Side-chain substitutions in a minibinder against 5-formyltetrahydrofolate cyclo-ligase

This site on 5-formyltetrahydrofolate cyclo-ligase poses a problem of mixed chemistry: an arginine-rich helix, a glycine-rich loop and nonpolar side chains lie among acidic and polar groups, and one small binder must accommodate them together. All structures and binding changes described here were predicted by computation, and none was observed experimentally.

Target sequence: MNGESRSTLRRQLRAARRSLSPQQQHQASQQLWRQLAQHPLFRRSRHIAFYLANDGEIDPSVLMAHARRLGKHCYLPVITGWPADRMHFQRLVPGQRWVSNRFGIREPLIDPGLQARPWRLDLILMPLVGFDENGNRLGMGGGFYDRTFAFRRRRQHWTGPRLLGLAHHCQKVAQLPTASWDIPLDGIVSDQQIILLR

Starting binder sequence: NKDIEELEKVLEELNKAAQKVKKDDSDENYRNFWKAFYKFKDKFDKLYRKAKREGESEDVINALKEMKEDVKRLMVYFVMS

In silico complex, binder last:
Amino acid sequence: MNGESRSTLRRQLRAARRSLSPQQQHQASQQLWRQLAQHPLFRRSRHIAFYLANDGEIDPSVLMAHARRLGKHCYLPVITGWPADRMHFQRLVPGQRWVSNRFGIREPLIDPGLQARPWRLDLILMPLVGFDENGNRLGMGGGFYDRTFAFRRRRQHWTGPRLLGLAHHCQKVAQLPTASWDIPLDGIVSDQQIILLR
Amino acid sequence: NKDIEELEKVLEELNKAAQKVKKDDSDENYRNFWKAFYKFKDKFDKLYRKAKREGESEDVINALKEMKEDVKRLMVYFVMS
């Protein structure tokens, strides 16, 4: 397995998820919610980080709305520190204000009083580009999520948040290589299945 | 301000590198993106520190702060896709 093979696979899987129609994306969002709403990992979690779906990513917004109705605290990633090469997570509140920057990105209005470090959360949902049945994954590359969660490797006795990767089923492949820089996940969830790794 | 103009040029290169990764997420394009990012960070840190130390005008300080916020937001968009 080489770097060209992984880059080619990323392009193919990104194209596959981008090709999903709006109706297919909506159905996948509903199925993701059905997959997780009753699962103990989700039900036990009080503090959950989500993401705003982009570039054809499976959209956890239906699940997030459900979590908010249940009184769970829902967070989105924000960049508030410098040099801005890792994330914090900001809790969403009723009447949340949103801003758009000159890059066209919408994000919650920054409020340091609502922010938590990753190790304060119970569950973190993160997007993937690809995965296999054994729980190997393919991220964006560049290692941004891995930079954010590197603390997990240094704290073997830390129980910290559970990490679940989310993807469309069409992003599943037969076999992926393991990259040494990948932070281990506790599971992978698609619109069709849940793969538990711990 | 000439220093500001040079930093904006580096920011433009960073934005271009980010767009290349979005089109083609090869290892080379990722390496170029992070190279551009840390180039911007290093130049920004030096200029901001100098500007604060030397009491630069509020217009210069605000321009620097705005560029910093734009880069922070770029990183969120870049990572979430």
């Amino acid at each position: 397995m080489n770097g060209e093979s992984r880059s080619t696979l990323r392009r193919q899987l990104r194209a596959a998820r981008r090709s999903l129609s709006p109706q297919q994306q909506h159905q996948a969002s509903q199925q993701l919610w059905r997959q997780l709403a009753q699962h103990p990992l989700f039900r036990r979690s009080r503090h959950i980080a989500f993401y705003l779906a982009n570039d054809g990513e499976i959209d956890p917004s239906v699940l997030m709305a459900h979590a908010r109705r249940l009184g769970k605290h829902c967070y989105l990633p924000v960049i508030t520190g410098w040099p801005a090469d890792r994330m914090h997570f900001q809790r969403l509140v009723p009447g949340q204000r949103w801003v758009s920057n000159r890059f066209g990105i919408r994000e919650p209005l920054i409020d340091p009083g609502l922010q938590a470090r990753p190790w304060r959360l119970d569950l973190i949902l993160m997007p993937l580009v690809g995965f296999d049945e054994n729980g190997n994954r393919l991220g964006m590359g560049g290692g941004f999520y891995d930079r954010t969660f590197a603390f997990r490797r240094r704290r073997q006795h830390w129980t910290g948040p559970r990490l679940l990767g989310l993807a469309h089923h069409c992003q599943k492949v037969a076999q992926l290589p393991t990259a040494s820089w990948d932070i281990p996940l506790d599971g992978i969830v698609s619109d069709q299945q849940i793969i538990l790794l711990r | 301000n000439k220093d500001i103009e040079e930093l904006e040029k580096v920011l433009e290169e960073l934005n271009k590198a980010a767009q290349k990764v979005k089109k083609d997420d090869s290892d080379e394009n990722y390496r170029n993106f992070w190279k551009a990012f840390y180039k911007f960070k290093d130049k920004f840190d030096k200029l901001y520190r100098k500007a604060k130390r030397e009491g630069e005008s509020e217009d210069v300080i605000n321009a620097l702060k705005e560029m910093k916020e734009d880069v922070k937001r770029l990183m969120v968009y870049f990572v979430m896709s």

Each variant was made from the reference, meaning the best design so far, and compared with it. The first reference was the 81-residue starting binder, which had no reliable placement on the target and hence no assignable contacts.

(1) W34Y changed an aromatic ring in binder helix 2, while E66Q and Y77H altered helix 3. The modelled interaction was essentially unchanged, and the starting binder remained the reference. His77 hydrogen-bonded to target Asn54 and lay against Ile105, Tyr34 grazed target Gly142 and Arg147, and Gln66 had no persistent partner.

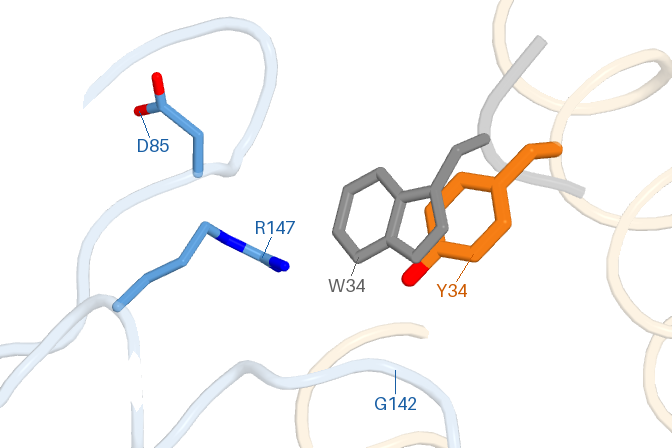
W34Y near target Asp85, Gly142 and Arg147, with the old side chain gray, the new one orange and target residues blue. Each close-up shows one of several predicted models, with close polar atoms joined by dashes; some don't hold up in repeat predictions, and the text doesn't count them.

(2) D24S removed a negative charge from a binder loop, and E66K reversed one in helix 3. Together they left the modelled interaction much as before. Ser24 only brushed target Ser7 and Arg11, and Lys66 made no lasting contact, so neither appeared to offer an anchor.

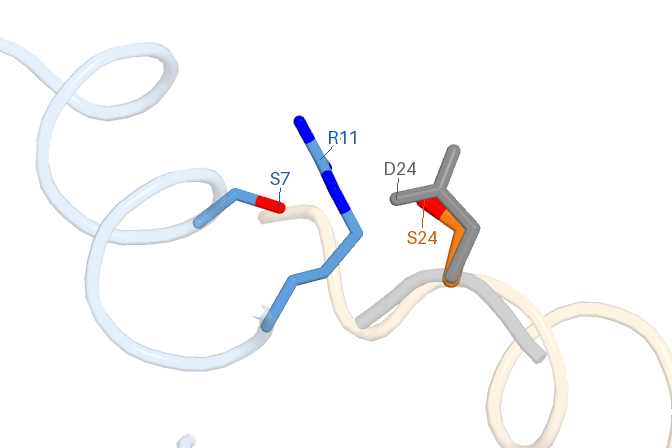
D24S with target Ser7 and Arg11.

(3) K72L and V79A placed a leucine and an alanine in helix 3. No appreciable change in the modelled interaction followed. Leu72 rested on target Ala84, and Ala79 on target Ile79 and Phe144, but these nonpolar contacts brought no net advantage.

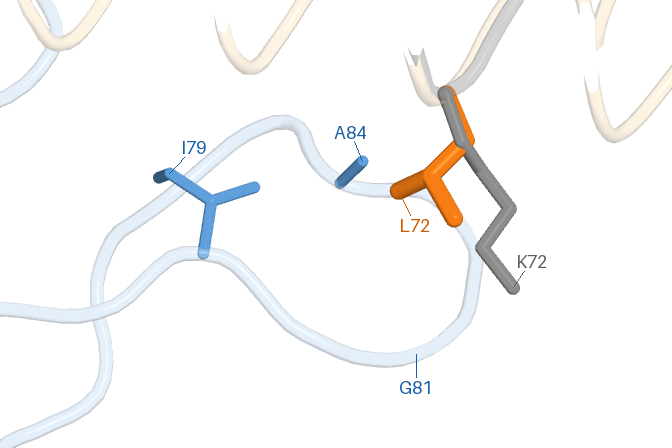
K72L with target Ile79, Gly81 and Ala84, the old binder superimposed on the new pose.

(4) D24Q neutralized the loop aspartate, and F44V replaced a ring in helix 2 with a small branched group. The modelled interaction stayed about level, and the binder still lacked a dependable placement.

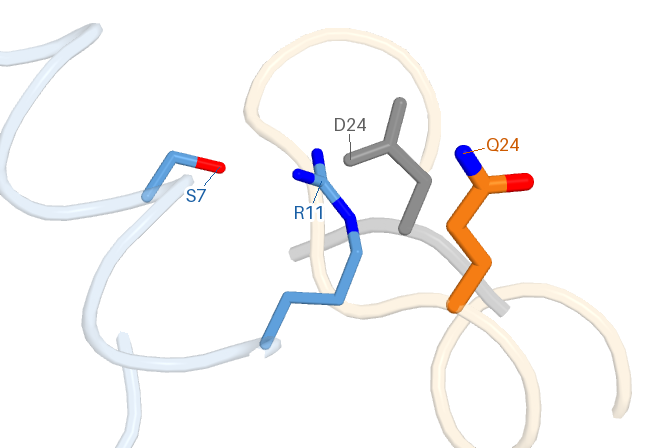
D24Q with target Ser7 and Arg11.

(5) D27Q removed a charge from helix 2, while L74E introduced one in helix 3. The modelled interaction became weaker. Replacing leucine with a carboxylate can disrupt nonpolar packing, but with neither design reliably placed, contacts could not establish the cause.

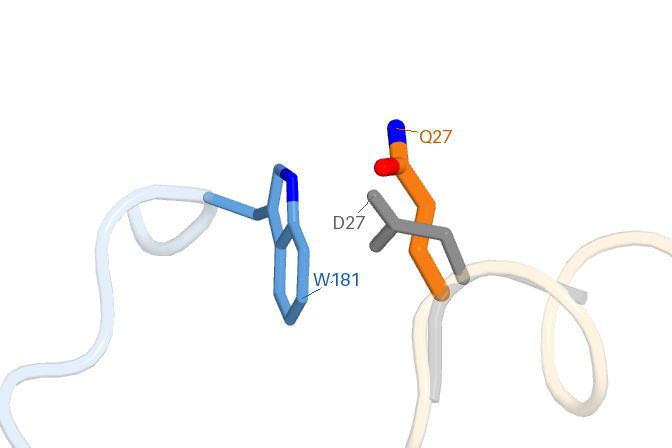
D27Q with target Trp181, the old binder superimposed on the new pose.

(6) D45E lengthened an acidic side chain in helix 2, and L74I shifted a branch point in helix 3. This conservative pair made little difference to the modelled interaction, and the placement remained uncertain.

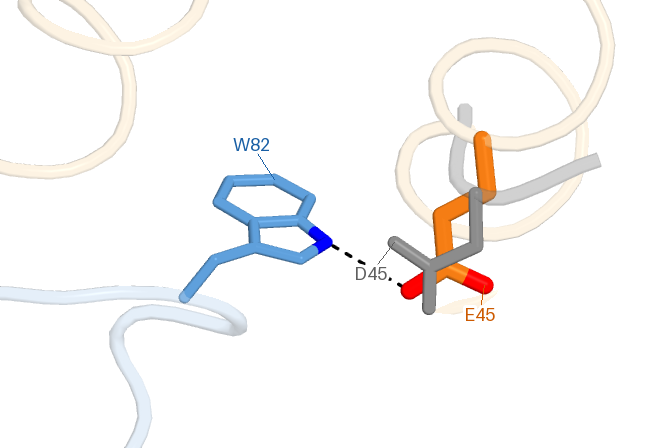
D45E with target Trp82.

(7) Y30F deleted a hydroxyl and F37D exchanged a ring for a carboxylate, both in helix 2. The modelled interaction was about the same, again without a trustworthy pose. The starting binder was still the reference.

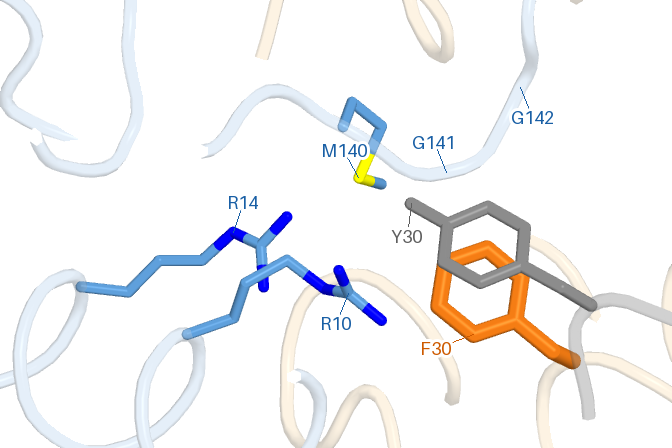
Y30F with target Arg10, Arg14 and Met140 to Gly142.

(8) K41Y and V76Y placed tyrosines in helices 2 and 3. The modelled interaction grew stronger, and this variant became the reference. Tyr41 packed against target Trp82 and Pro83. Tyr76 lay against target Val78, Ile79, Ile105 and Glu107 and hydrogen-bonded to the backbone of Arg106. Tyrosine's broad ring and polar tip plausibly suited these surfaces, although the share of each substitution was unresolved.

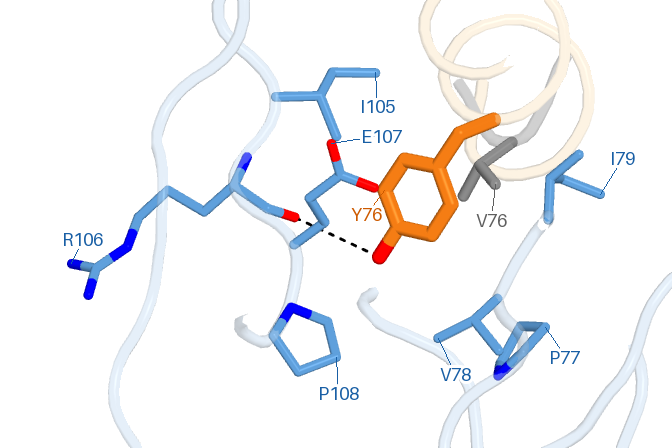
V76Y with target Pro77 to Ile79 and Ile105 to Pro108.

(9) F40Y added a hydroxyl to a ring that touched target Trp82, and Y76W enlarged the residue lying against target Val78, Ile79 and Ile105. The modelled interaction became much weaker, and the placement was no longer reliable. Tryptophan may have been too bulky or unable to reproduce the bond to target Arg106; equally, position 40 may not have tolerated a hydroxyl.

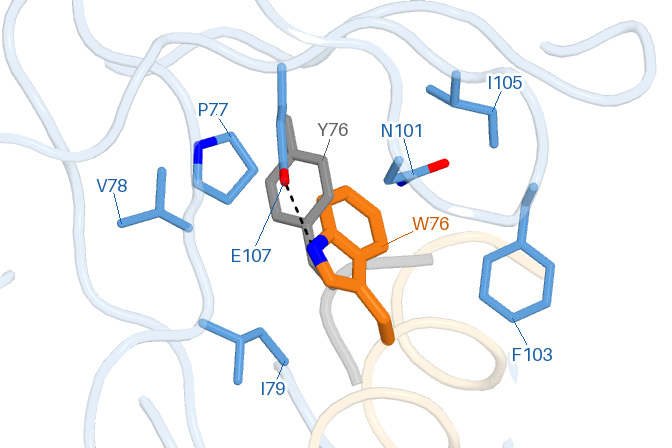
Y76W with target Val78, Ile79, Ile105 and Glu107.

(10) S26H replaced a loop serine that grazed target Ser7, while F40W enlarged the ring against target Trp82. A weaker modelled interaction resulted, with no dependable pose. Crowding at position 40 would fit this and the preceding variant, but neither isolated it.

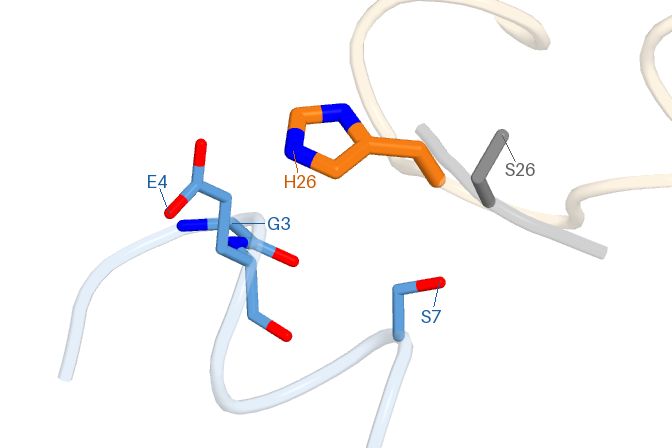
S26H with target Gly3, Glu4 and Ser7.

(11) D25I, Y38W and R73Y each replaced a polar contact: Asp25 had a salt bridge to target Arg14, Tyr38 a hydrogen bond to target Asp85, and Arg73 a salt bridge to target Glu107. The modelled interaction weakened sharply, and the pose became uncertain. Trading several complementary groups for bulky side chains at once was a likely cause.

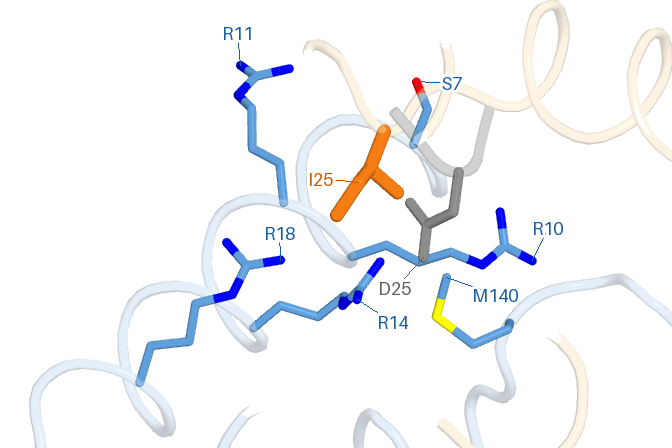
D25I with target Ser7, Arg10, Arg11 and Arg14.

(12) D27N neutralized an aspartate paired with target Arg10, and S81V replaced the terminal serine, which lightly touched target Asn54 and its surroundings. The modelled interaction was weaker. Asn27 only skimmed target Gly3, Arg6 and Arg10, and Val81 remained loosely engaged. Binder Phe78 gained packing on target Phe144, while binder Asn15 and Met75 lost contacts. Removing the salt bridge may have contributed.

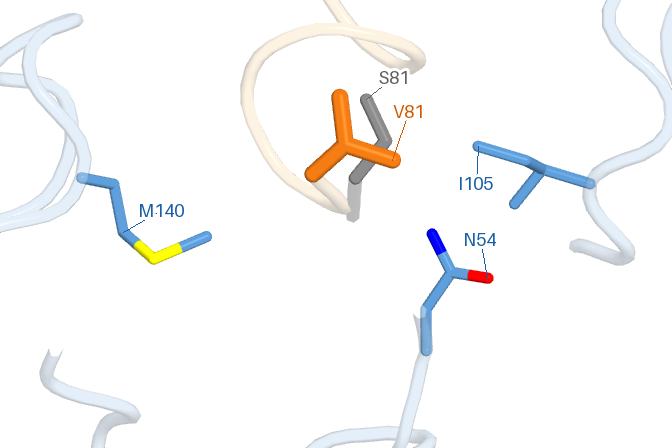
S81V with target Asn54, Ile105 and Met140.

(13) Y30W replaced a tyrosine that covered target Met140 to Gly142 and hydrogen-bonded to the Met140 backbone; S81N changed the loosely held terminus. The modelled interaction became much stronger, making this the new reference. Trp30 lay on target Gly141 and Gly142, where the absence of side chains can let a flat ring approach the backbone. Asn81 hydrogen-bonded to target Asn54 and made a backbone hydrogen bond with Arg14. Binder Asp24 and Asp25 also gained bonds to target Ser7 and Arg10, respectively. Either substitution, or both, could have driven the gain.

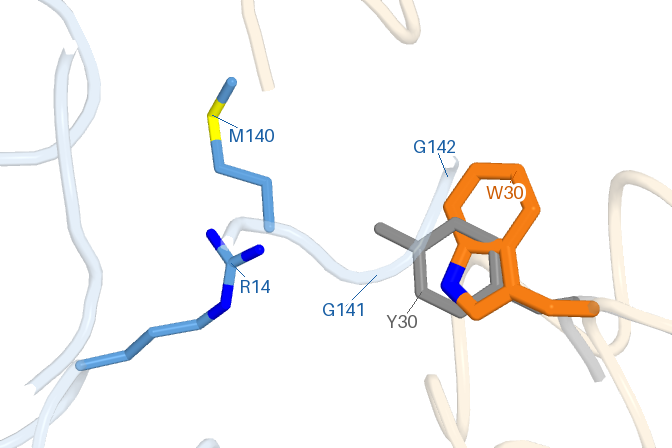
Y30W with target Arg14 and Met140 to Gly142.

(14) S26W enlarged the serine near target Ser7, Y38F removed the hydroxyl bonded to target Asp85, and R73H replaced the arginine linked to target Glu107 and the Ile79 backbone. The combination weakened the modelled interaction. Trp26 packed on target Ser7, Phe38 on Asp85, and His73 on Asn101 and Phe103, but the former polar links disappeared, as did the bond from binder Asp24 to target Ser7. Packing apparently did not compensate.

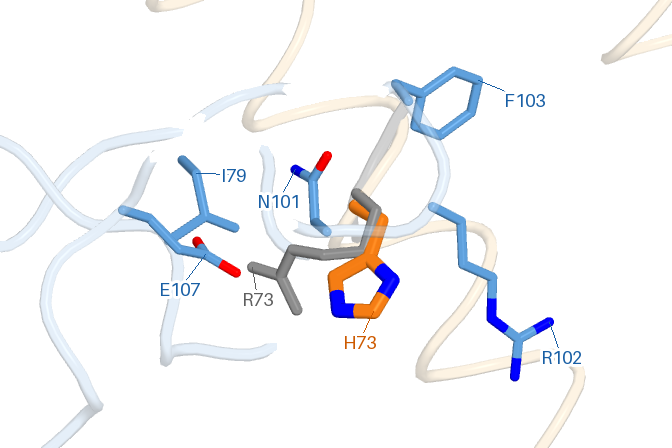
R73H with target Ile79, Asn101, Phe103 and Glu107.

(15) F40L removed the ring against target Trp82, and N81S reverted the residue bonded to target Asn54 and Arg14. The modelled interaction was far weaker, with no reliable placement. Serine had been compatible with a defined pose in variant 8, which cast suspicion on Leu40, although losing the asparagine could also have mattered.

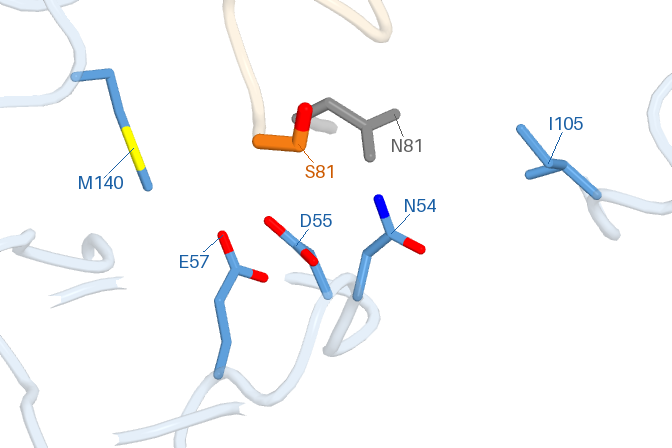
N81S with target Asn54, Asp55, Glu57, Ile105 and Met140.

(16) D25F replaced the aspartate paired with target Arg14, and K68R changed a lysine resting on target Trp82. The modelled interaction became weaker. Arg68 retained that packing, and Phe25 lay against target Arg10, Arg14 and Met140, but the salt bridge was gone and several other contacts shifted. As in variant 11, a nonpolar residue at position 25 seemed a poor exchange for a carboxylate among arginines.

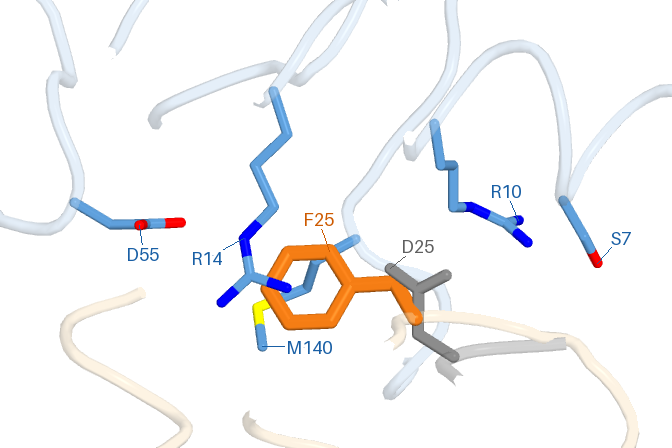
D25F with target Ser7, Arg10, Arg14 and Met140.

(17) F37H replaced a ring on target Pro83, D45N neutralized a residue with no steady partner, and R73Q removed the arginine paired with target Glu107. A stronger modelled interaction made this variant the reference. His37 packed on target Ala84, Asn45 hydrogen-bonded to target Trp82, and Gln73 touched target Asn101 and bonded to the Arg102 backbone. Binder Tyr38, Asp70 and Met75 also gained contacts. The new hydrogen bonds may have contributed. The Glu107 salt bridge was evidently dispensable here, so its loss alone was an unlikely explanation for variants 11 and 14.

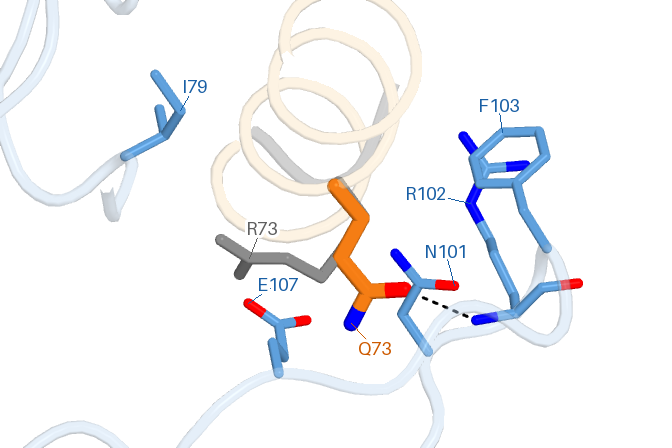
R73Q with target Ile79, Asn101 to Phe103 and Glu107.

(18) H37L replaced the histidine on target Ala84, and V79A shortened a valine nestled among target Pro77, Ile79, Met87 and Phe144. The modelled interaction weakened. Leu37 merely grazed target Pro83, and Ala79 reached only Ile79 and Phe144, while binder Lys72 and Met75 lost their packing on target Ile79. An underfilled hydrophobic patch was a plausible cause. V79A had accompanied no change in variant 3, whose reference lacked a defined interface to disrupt.

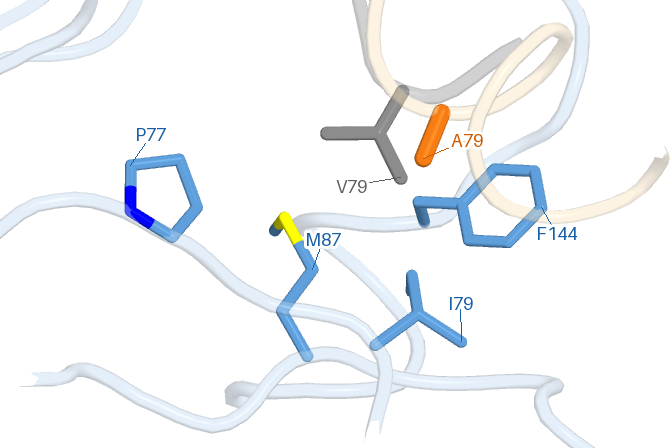
V79A with target Pro77, Ile79, Met87 and Phe144.

The best design was variant 17, carrying Y30W, F37H, K41Y, D45N, R73Q, V76Y and S81N. Its modelled interaction was much stronger than that of the starting binder, and its interface was predicted with confidence.

Final binder sequence: NKDIEELEKVLEELNKAAQKVKKDDSDENWRNFWKAHYKFYDKFNKLYRKAKREGESEDVINALKEMKEDVKQLMYYFVMN

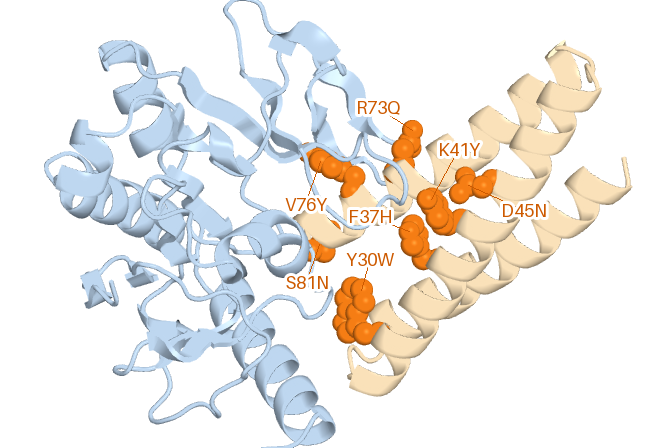
The final complex, with the target pale blue, the binder pale orange and side chains that differ from the start shown as orange spheres.

The predictions favored a nonpolar and aromatic core bordered by polar contacts, though no substitution was tested alone. In helix 3, they favored tyrosine at position 76, against target Val78, Ile79 and Ile105 and bonded to the Arg106 backbone, and valine at 79 to fill the patch beside target Met87 and Phe144. In helix 2, they favored Phe40 and Tyr41 against target Trp82, histidine at 37 on target Ala84, and tryptophan at 30 over the target's glycine loop.

At the borders, the predictions favored aspartates at binder positions 25 and 27 near the target's arginine-rich helix, a tyrosine hydroxyl at 38 for target Asp85, and neutral amides at 45, 73 and 81 for target Trp82, Arg102 and Asn54, respectively. They argued against replacing Phe40, enlarging Tyr76, shortening Val79, adding rings at position 26, or giving up the polar groups at 25 and 38 for extra packing.